Mutations in a minibinder against a Sphingomonas UrcA family protein

The target is a UrcA family protein from Sphingomonas: MLLMLQSAPPAPPPEEEILVLSRKMRLIEVDIKAPRRRGKLVLERCRVTNPTGRPELDAIPCEAARACMLDNPATRKQLSQCVEDKAQVRLDAVVAAWRTAA

The starting binder is: QPAVPPLDVVALLDDGDGFAWLRARRDGDYVYITIAETDPDDPDLRDFRIRTVPYPAAEVRALTADVAERIYDEVAR

Every structure and change in binding described here is a prediction, not a measurement.

1. T34->R/A36->S leaves predicted affinity about the same. Binder R34 still lies against target E84 but lacks the threonine's hydrogen bond to it, while binder S36 gains one to target S80. The loss and gain may offset each other. The starting binder remains the parent sequence, on which the next variant is built.

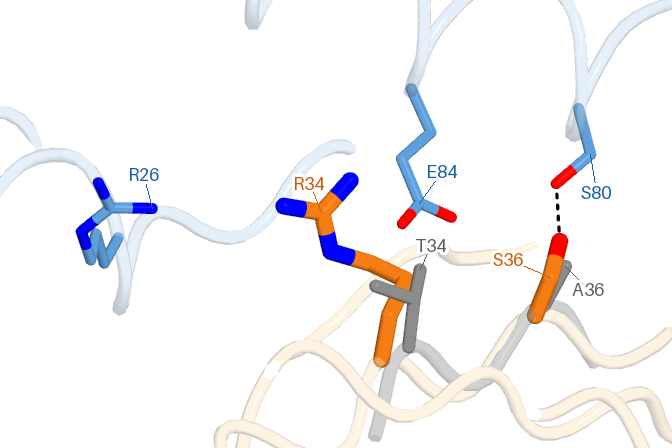
T34->R/A36->S with target R26, S80 and E84; old side chains are gray, new ones orange and target residues blue. Only one of the repeated predictions is pictured each time, with dashes for its possible hydrogen bonds; some don't hold up in repeat predictions, and the text doesn't count them.

2. V9->S/A11->S/R23->Q/F48->V is predicted to bind far more weakly. No reliable complex emerges, so only the old contacts offer clues. Binder F48 rests against target I32, R76, L79 and S80, and binder R23 forms salt bridges with target E84 and D85. Valine is probably too small for the first role, and neutral glutamine cannot fill the second.

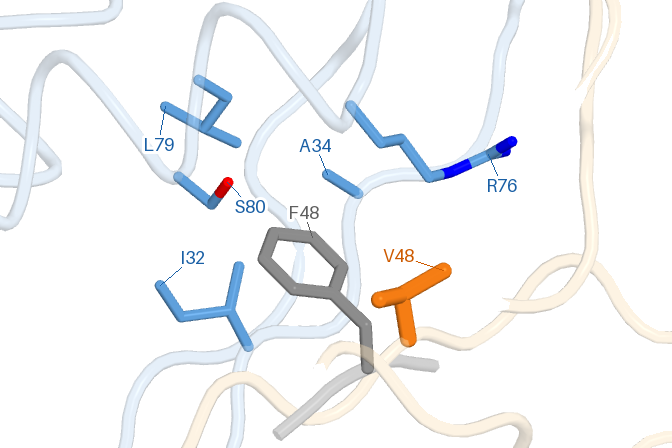
F48->V with target I32, A34, R76, L79 and S80.

3. With A11->D/R49->K, predicted affinity increases greatly. Binder D11 forms a salt bridge with target K77, which alanine only grazes, while binder K49 touches target D31 without the arginine's salt bridge. Elsewhere, binder R25, R46 and I50 gain contacts with target Q88, R76 and V30, respectively. The benefit cannot be assigned to either mutation alone, and both enter the parent sequence.

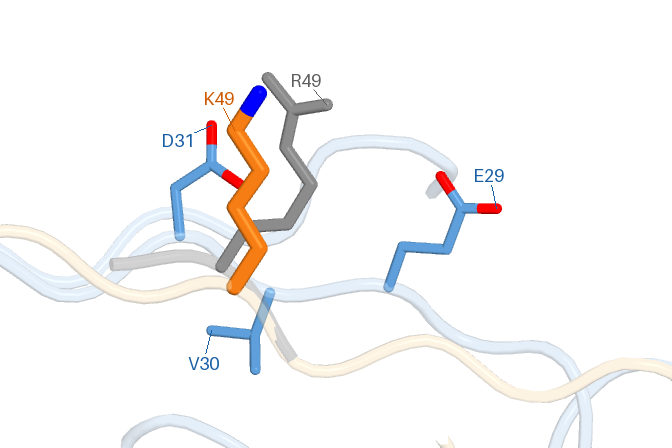
R49->K with target E29, V30 and D31.

4. R23->H/L45->E/F48->W/T52->M gives much lower predicted affinity, and the binder cannot be placed with confidence. Histidine is unlikely to maintain binder R23's salt bridges with target E84 and D85, and tryptophan may be too bulky for the F48 site. Methionine also lacks the hydroxyl with which binder T52 bonds to the backbone of target R26.

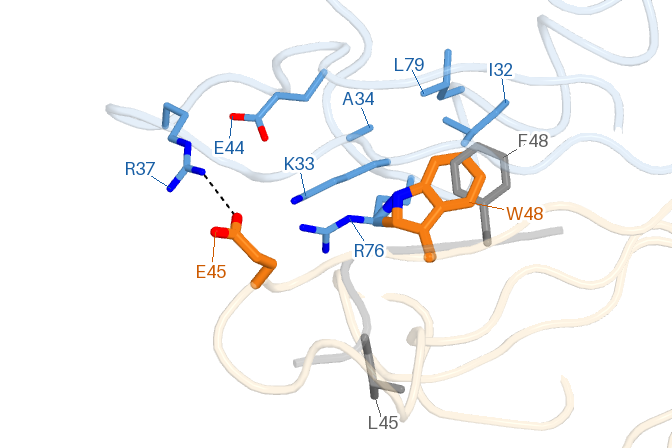
F48->W/L45->E with target I32, K33, A34, R37, E44, R76 and L79.

5. The modelled interface improves with I35->R/K49->R. Binder R49 forms salt bridges with both target E29 and D31, plausibly because its broad guanidinium group can span neighbouring carboxylates. Binder R46 also pairs with target D31, and the backbone of binder P43 bonds to target K33. Binder R35 makes no lasting contact, though an indirect effect is possible. Both mutations are carried forward.

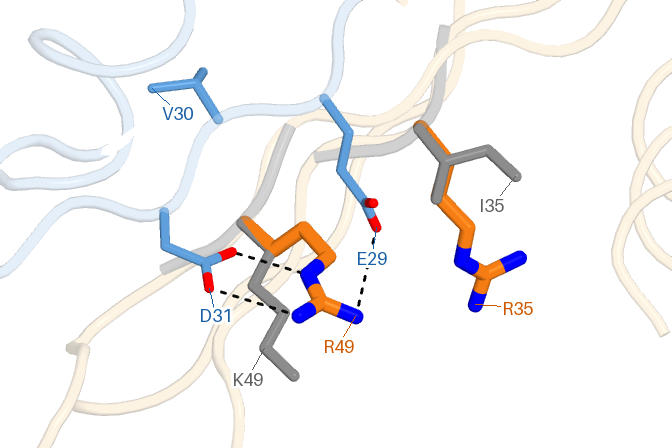
K49->R/I35->R with target E29, V30 and D31.

6. Predicted affinity decreases sharply with R25->H/L45->P. Binder position 25 trades a salt bridge with target E84 and contact with Q88 for a hydrogen bond to target R26. Proline loses the leucine's marginal contacts, and the surrounding binder loop changes partners. Either the loss of positive charge near an acidic patch or a constrained loop could be responsible.

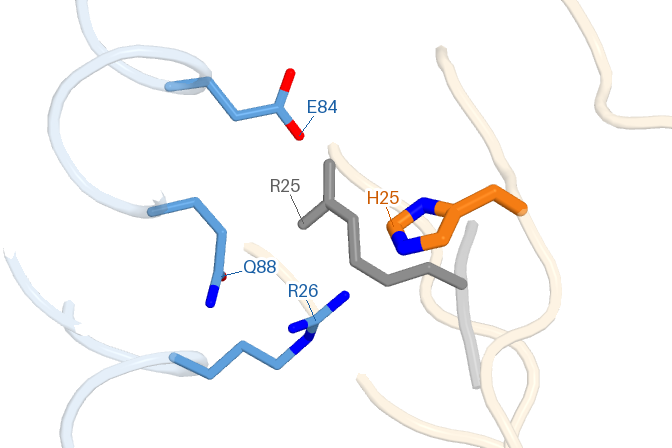
R25->H with target R26, E84 and Q88.

7. R46->N/F48->Y is predicted to bind much more weakly. Binder Y48 donates or accepts a hydrogen bond at target S80 but no longer touches target L79, suggesting that a hydroxyl disturbs the ring's fit. Binder N46 exchanges a salt bridge with target D31 for hydrogen bonds to target A34 and R76. Binder D11, F19 and W21 also lose contacts, and the new polar interactions apparently do not compensate.

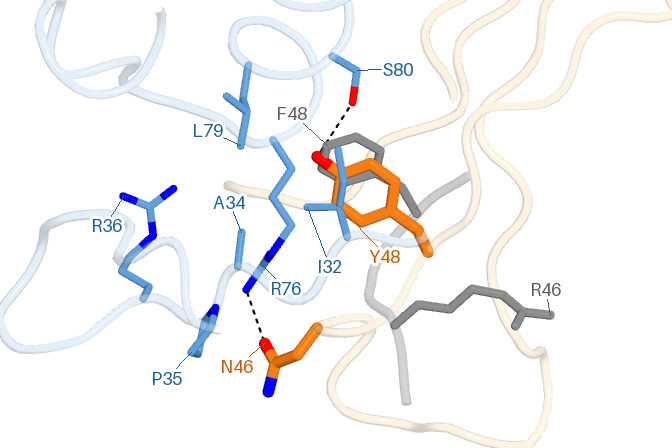
F48->Y/R46->N with target I32, A34, P35, R36, R76, L79 and S80.

8. With F19->L/Y30->F/Y32->H/R46->I, the modelled interface deteriorates severely. Binder position 19 lets go of target R76, K77 and S80, and position 32 of target R26 and L27. Binder I46 settles against target I32 and R76, but the salt bridge to target D31 is gone. Lost aromatic packing in two regions is a plausible cause.

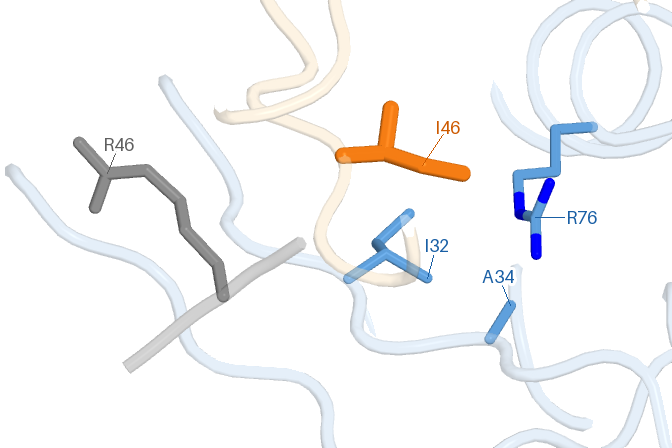
R46->I with target I32, A34 and R76, the old binder superimposed on the new pose.

9. D11->V/P54->R makes no appreciable difference to predicted affinity. Valine removes the binder's salt bridge from position 11 to target K77, while binder R54 lies against target L27 as proline does. That bridge therefore looks dispensable here, perhaps because binder D14 also pairs with the same lysine, although R54 could mask a loss. The parent sequence is unchanged.

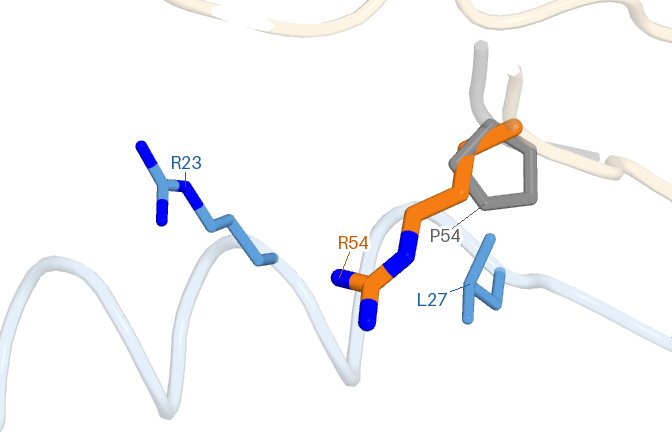
P54->R with target R23 and L27.

10. Predicted affinity is far lower for F19->L/D44->S/I50->A/P54->I, which yields no dependable binding geometry. In the parent sequence, I50 pairs its backbone with target V30 and packs against target V30, S80 and V83, linking a strand and a helix. Alanine probably leaves a gap there, and removing the binder's F19 ring may add to the cost.

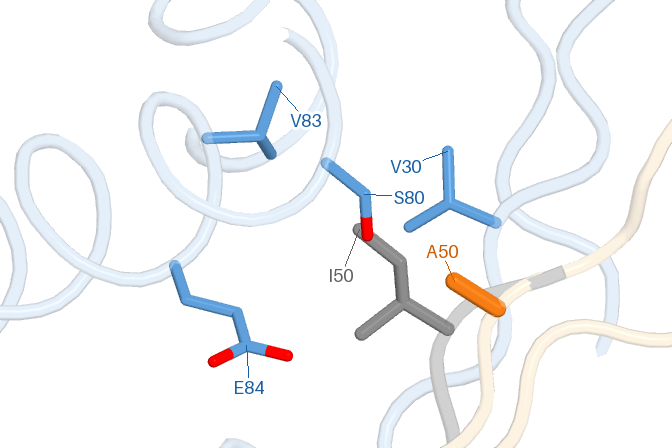
I50->A with target V30, S80, V83 and E84.

11. D14->L/R25->V/R46->K/F48->L causes a large decrease in predicted affinity. The first three mutations remove salt bridges to target K77, E84 and D31, respectively. Binder L48 keeps the backbone hydrogen bond with target I32 but does not reach target L79. Lost charge pairing and poorer packing may both contribute.

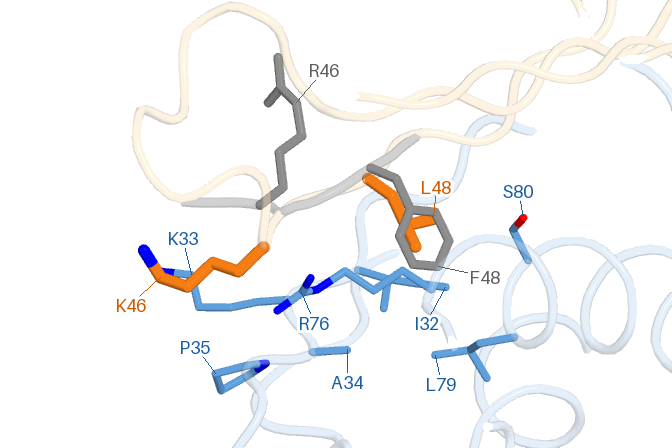
F48->L/R46->K with target I32, K33, A34, P35, R76, L79 and S80.

12. F19->L/R49->K is predicted to bind far more weakly. Binder L19 retains target R76 and K77 but loses S80. Binder K49 pairs with target E29 only, and target D31 loses its salt bridge to binder R46 as well. Both mutations preserve general chemical character, so side-chain shape and reach appear to matter at one or both positions.

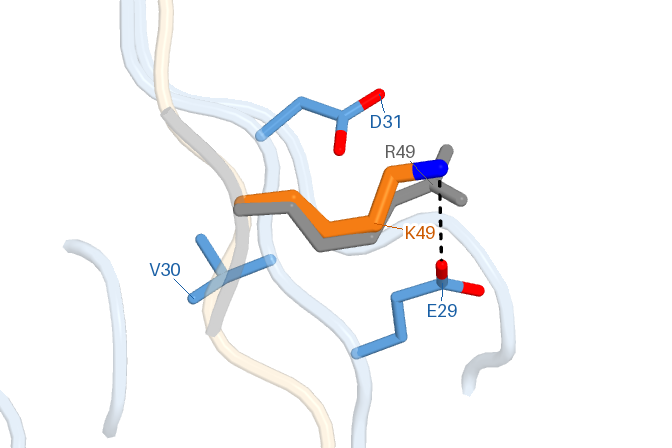
R49->K with target E29, V30 and D31.

13. The modelled interface deteriorates greatly with F19->Y/A36->P/D47->E/F48->M. Binder M48 loses target L79 and S80, while binder Y19 hydrogen-bonds to target R76 but leaves K77 and S80. Binder E47 forms a salt bridge with target R45 in place of K33 and R76. Reduced packing on the target helix is a likely cause, and proline may also distort its binder strand.

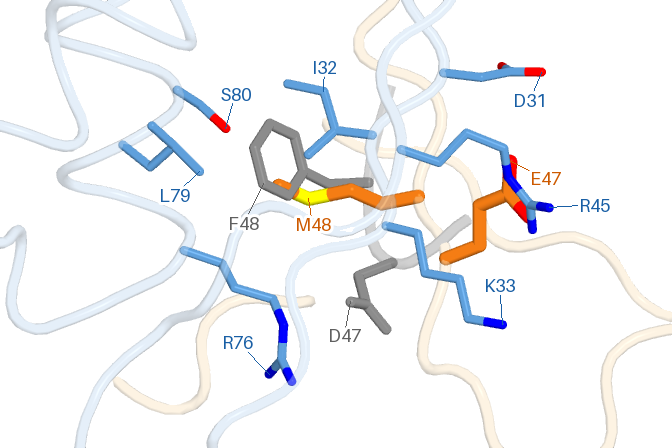
F48->M/D47->E with target D31, I32, K33, R45, R76, L79 and S80.

14. For D14->E/F19->L/Y30->I/L45->F, predicted affinity is much lower. Binder E14 keeps its charge yet loses the salt bridge to target K77, and binder L19 touches only target R76. Binder I30 now packs against target R23, and binder F45 against target D31, R45 and R47. These additions apparently cannot make up for the losses around target K77 and S80.

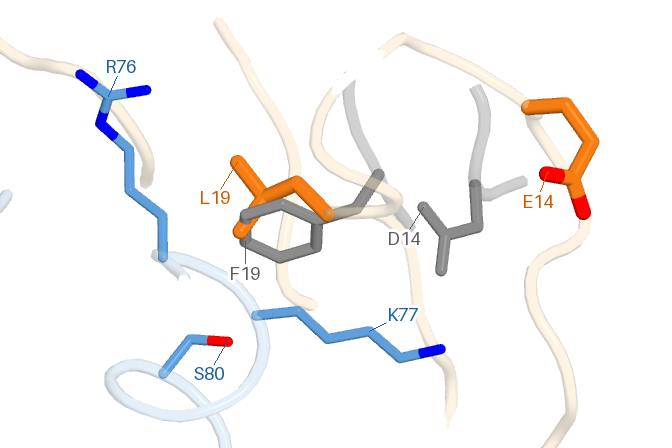
F19->L/D14->E with target R76, K77 and S80.

15. R25->L/L45->I/R46->K/R51->Y is predicted to bind more weakly. Binder L25 gives up target E84 and Q88. Target D31 loses its salt bridges to binder positions 46 and 49 and receives a hydrogen bond from binder Y51. Thinner charge pairing with both acidic regions of the target may explain the decline.

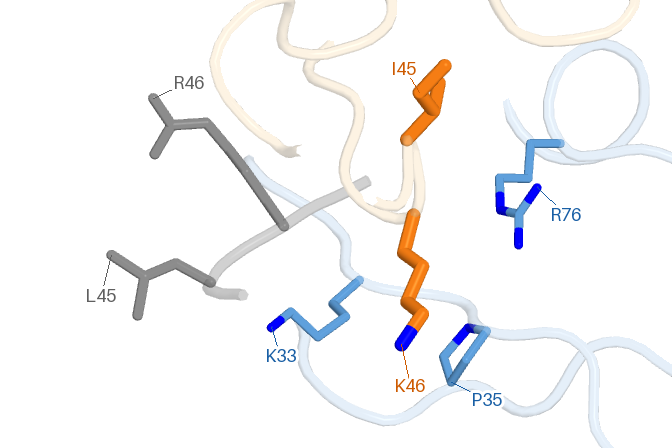
R46->K/L45->I with target K33, P35 and R76, the old binder superimposed on the new pose.

16. With Y30->F/Y32->F/L45->M/I50->D, predicted affinity decreases steeply. Binder D50 keeps the backbone hydrogen bond to target V30 but loses the isoleucine's packing and brings a negative charge close to target E84. That glutamate also loses its salt bridge to binder R23. Since binder F32 still covers target R26 and L27, the aspartate is the likeliest cause, though it is not tested alone.

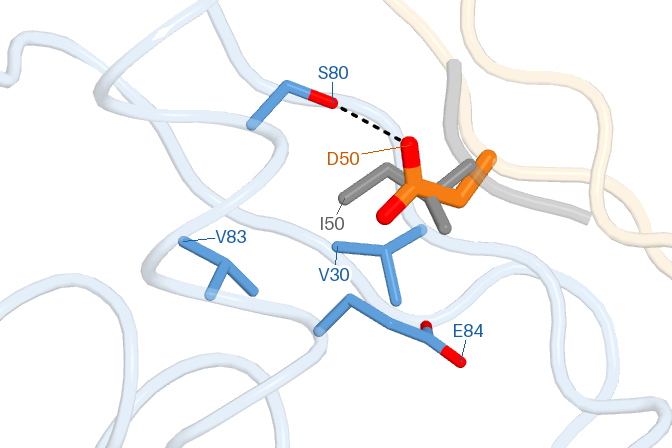
I50->D with target V30, S80, V83 and E84.

17. P6->V/G18->R/D44->S/D47->R is predicted to bind more tightly. The contacts at the mutated positions do not explain this. Binder V6, R18 and S44 have no persistent partners, and binder R47 gives up salt bridges with target K33 and R76 to sit near the like-charged target R45 and R47. Adjustments elsewhere may help: binder R25 regains a salt bridge with target D85, and binder R46 moves from target D31 to A34 and P35. All four mutations join the parent sequence.

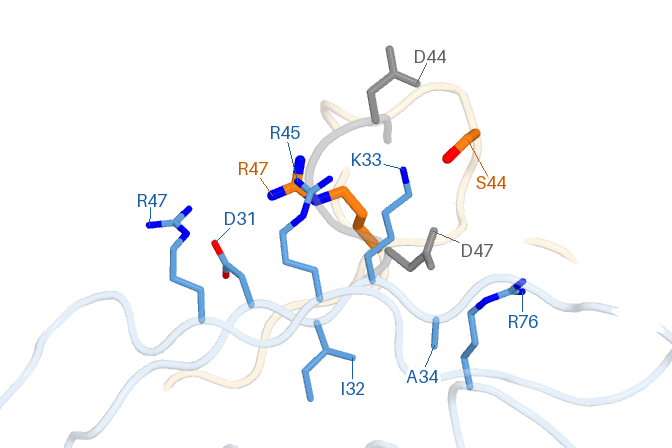
D47->R/D44->S with target D31, I32, K33, A34, R45, R47 and R76.

18. Predicted affinity is essentially unchanged by R25->K/Y32->F. Binder F32 preserves packing against target R26 and L27, so the hydroxyl seems unnecessary. Binder K25 loses the salt bridges to target E84 and D85, which suggests that a positive charge nearby may suffice. Neither mutation is retained.

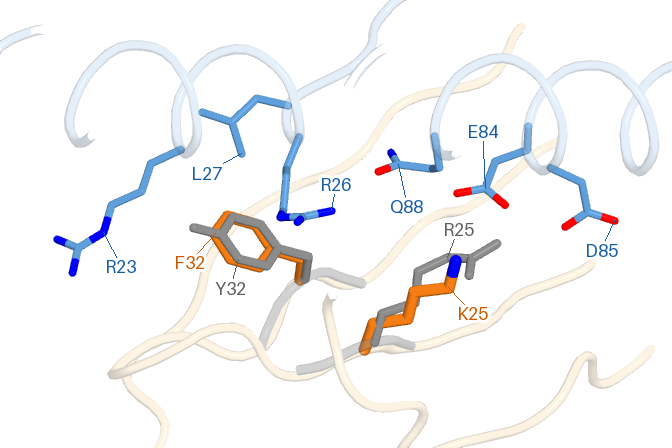
Y32->F/R25->K with target R23, R26, L27, E84, D85 and Q88.

19. P2->H/R23->V/T34->A/I50->V makes the modelled interface deteriorate sharply, and the binder shifts on the target. Binder V23 cannot form salt bridges with target E84 and D85, and binder A34 no longer reaches target E84. Binder V50 keeps only its backbone hydrogen bond to target V30. The shorter side chains probably act together to loosen the hold on the target helix.

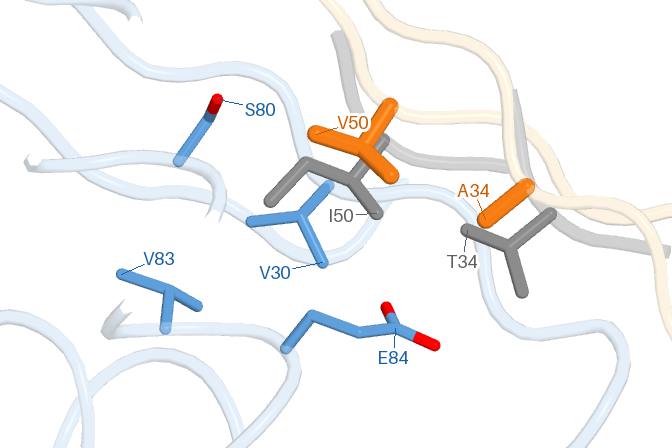
I50->V/T34->A with target V30, S80, V83 and E84.

The best design is variant 17, which has a confidently modelled interface and is predicted to bind far more tightly than the starting binder. It carries P6->V/A11->D/G18->R/I35->R/D44->S/D47->R, with position 49 restored to arginine.

Its sequence is: QPAVPVLDVVDLLDDGDRFAWLRARRDGDYVYITRAETDPDDPSLRRFRIRTVPYPAAEVRALTADVAERIYDEVAR

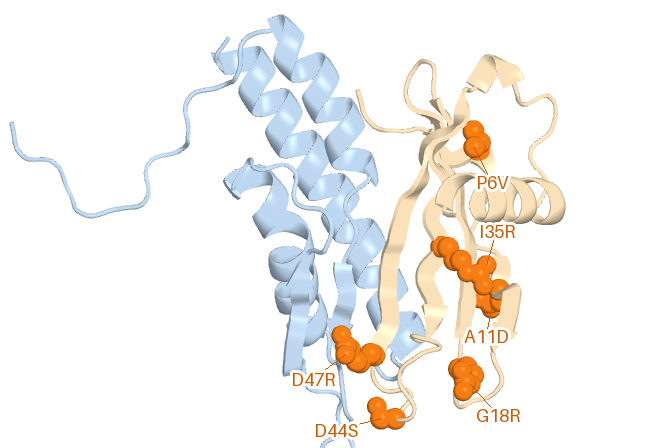
The whole final complex, with the target pale blue, the binder pale orange and side chains that differ from the start as orange spheres.

The predictions favor a binder strand that pairs its backbone with target V30 and I32 and sets nonpolar side chains against the helix bearing target L79, S80 and V83. Phenylalanine at binder position 48 and isoleucine at 50 appear to suit this role, with binder F19 and W21 covering the helix around target K77 and S80. Every variant replacing binder F19, F48 or I50 has much lower predicted affinity, although each also carries other mutations. At binder position 32, either tyrosine or phenylalanine seems to serve against target R26 and L27.

Around this core, the predictions favor arginine at binder position 23 and a positive charge at 25, facing target E84 and D85, and aspartate at 14, facing target K77. The best design also keeps arginine at 49 and 51, although only the latter retains a salt bridge, to target E29. Binder positions 11 and 54 look more tolerant. The changes to avoid, by these predictions, are resizing the core side chains, adding hydroxyls or charge to them, and removing the positive charges opposite the acidic part of the target helix.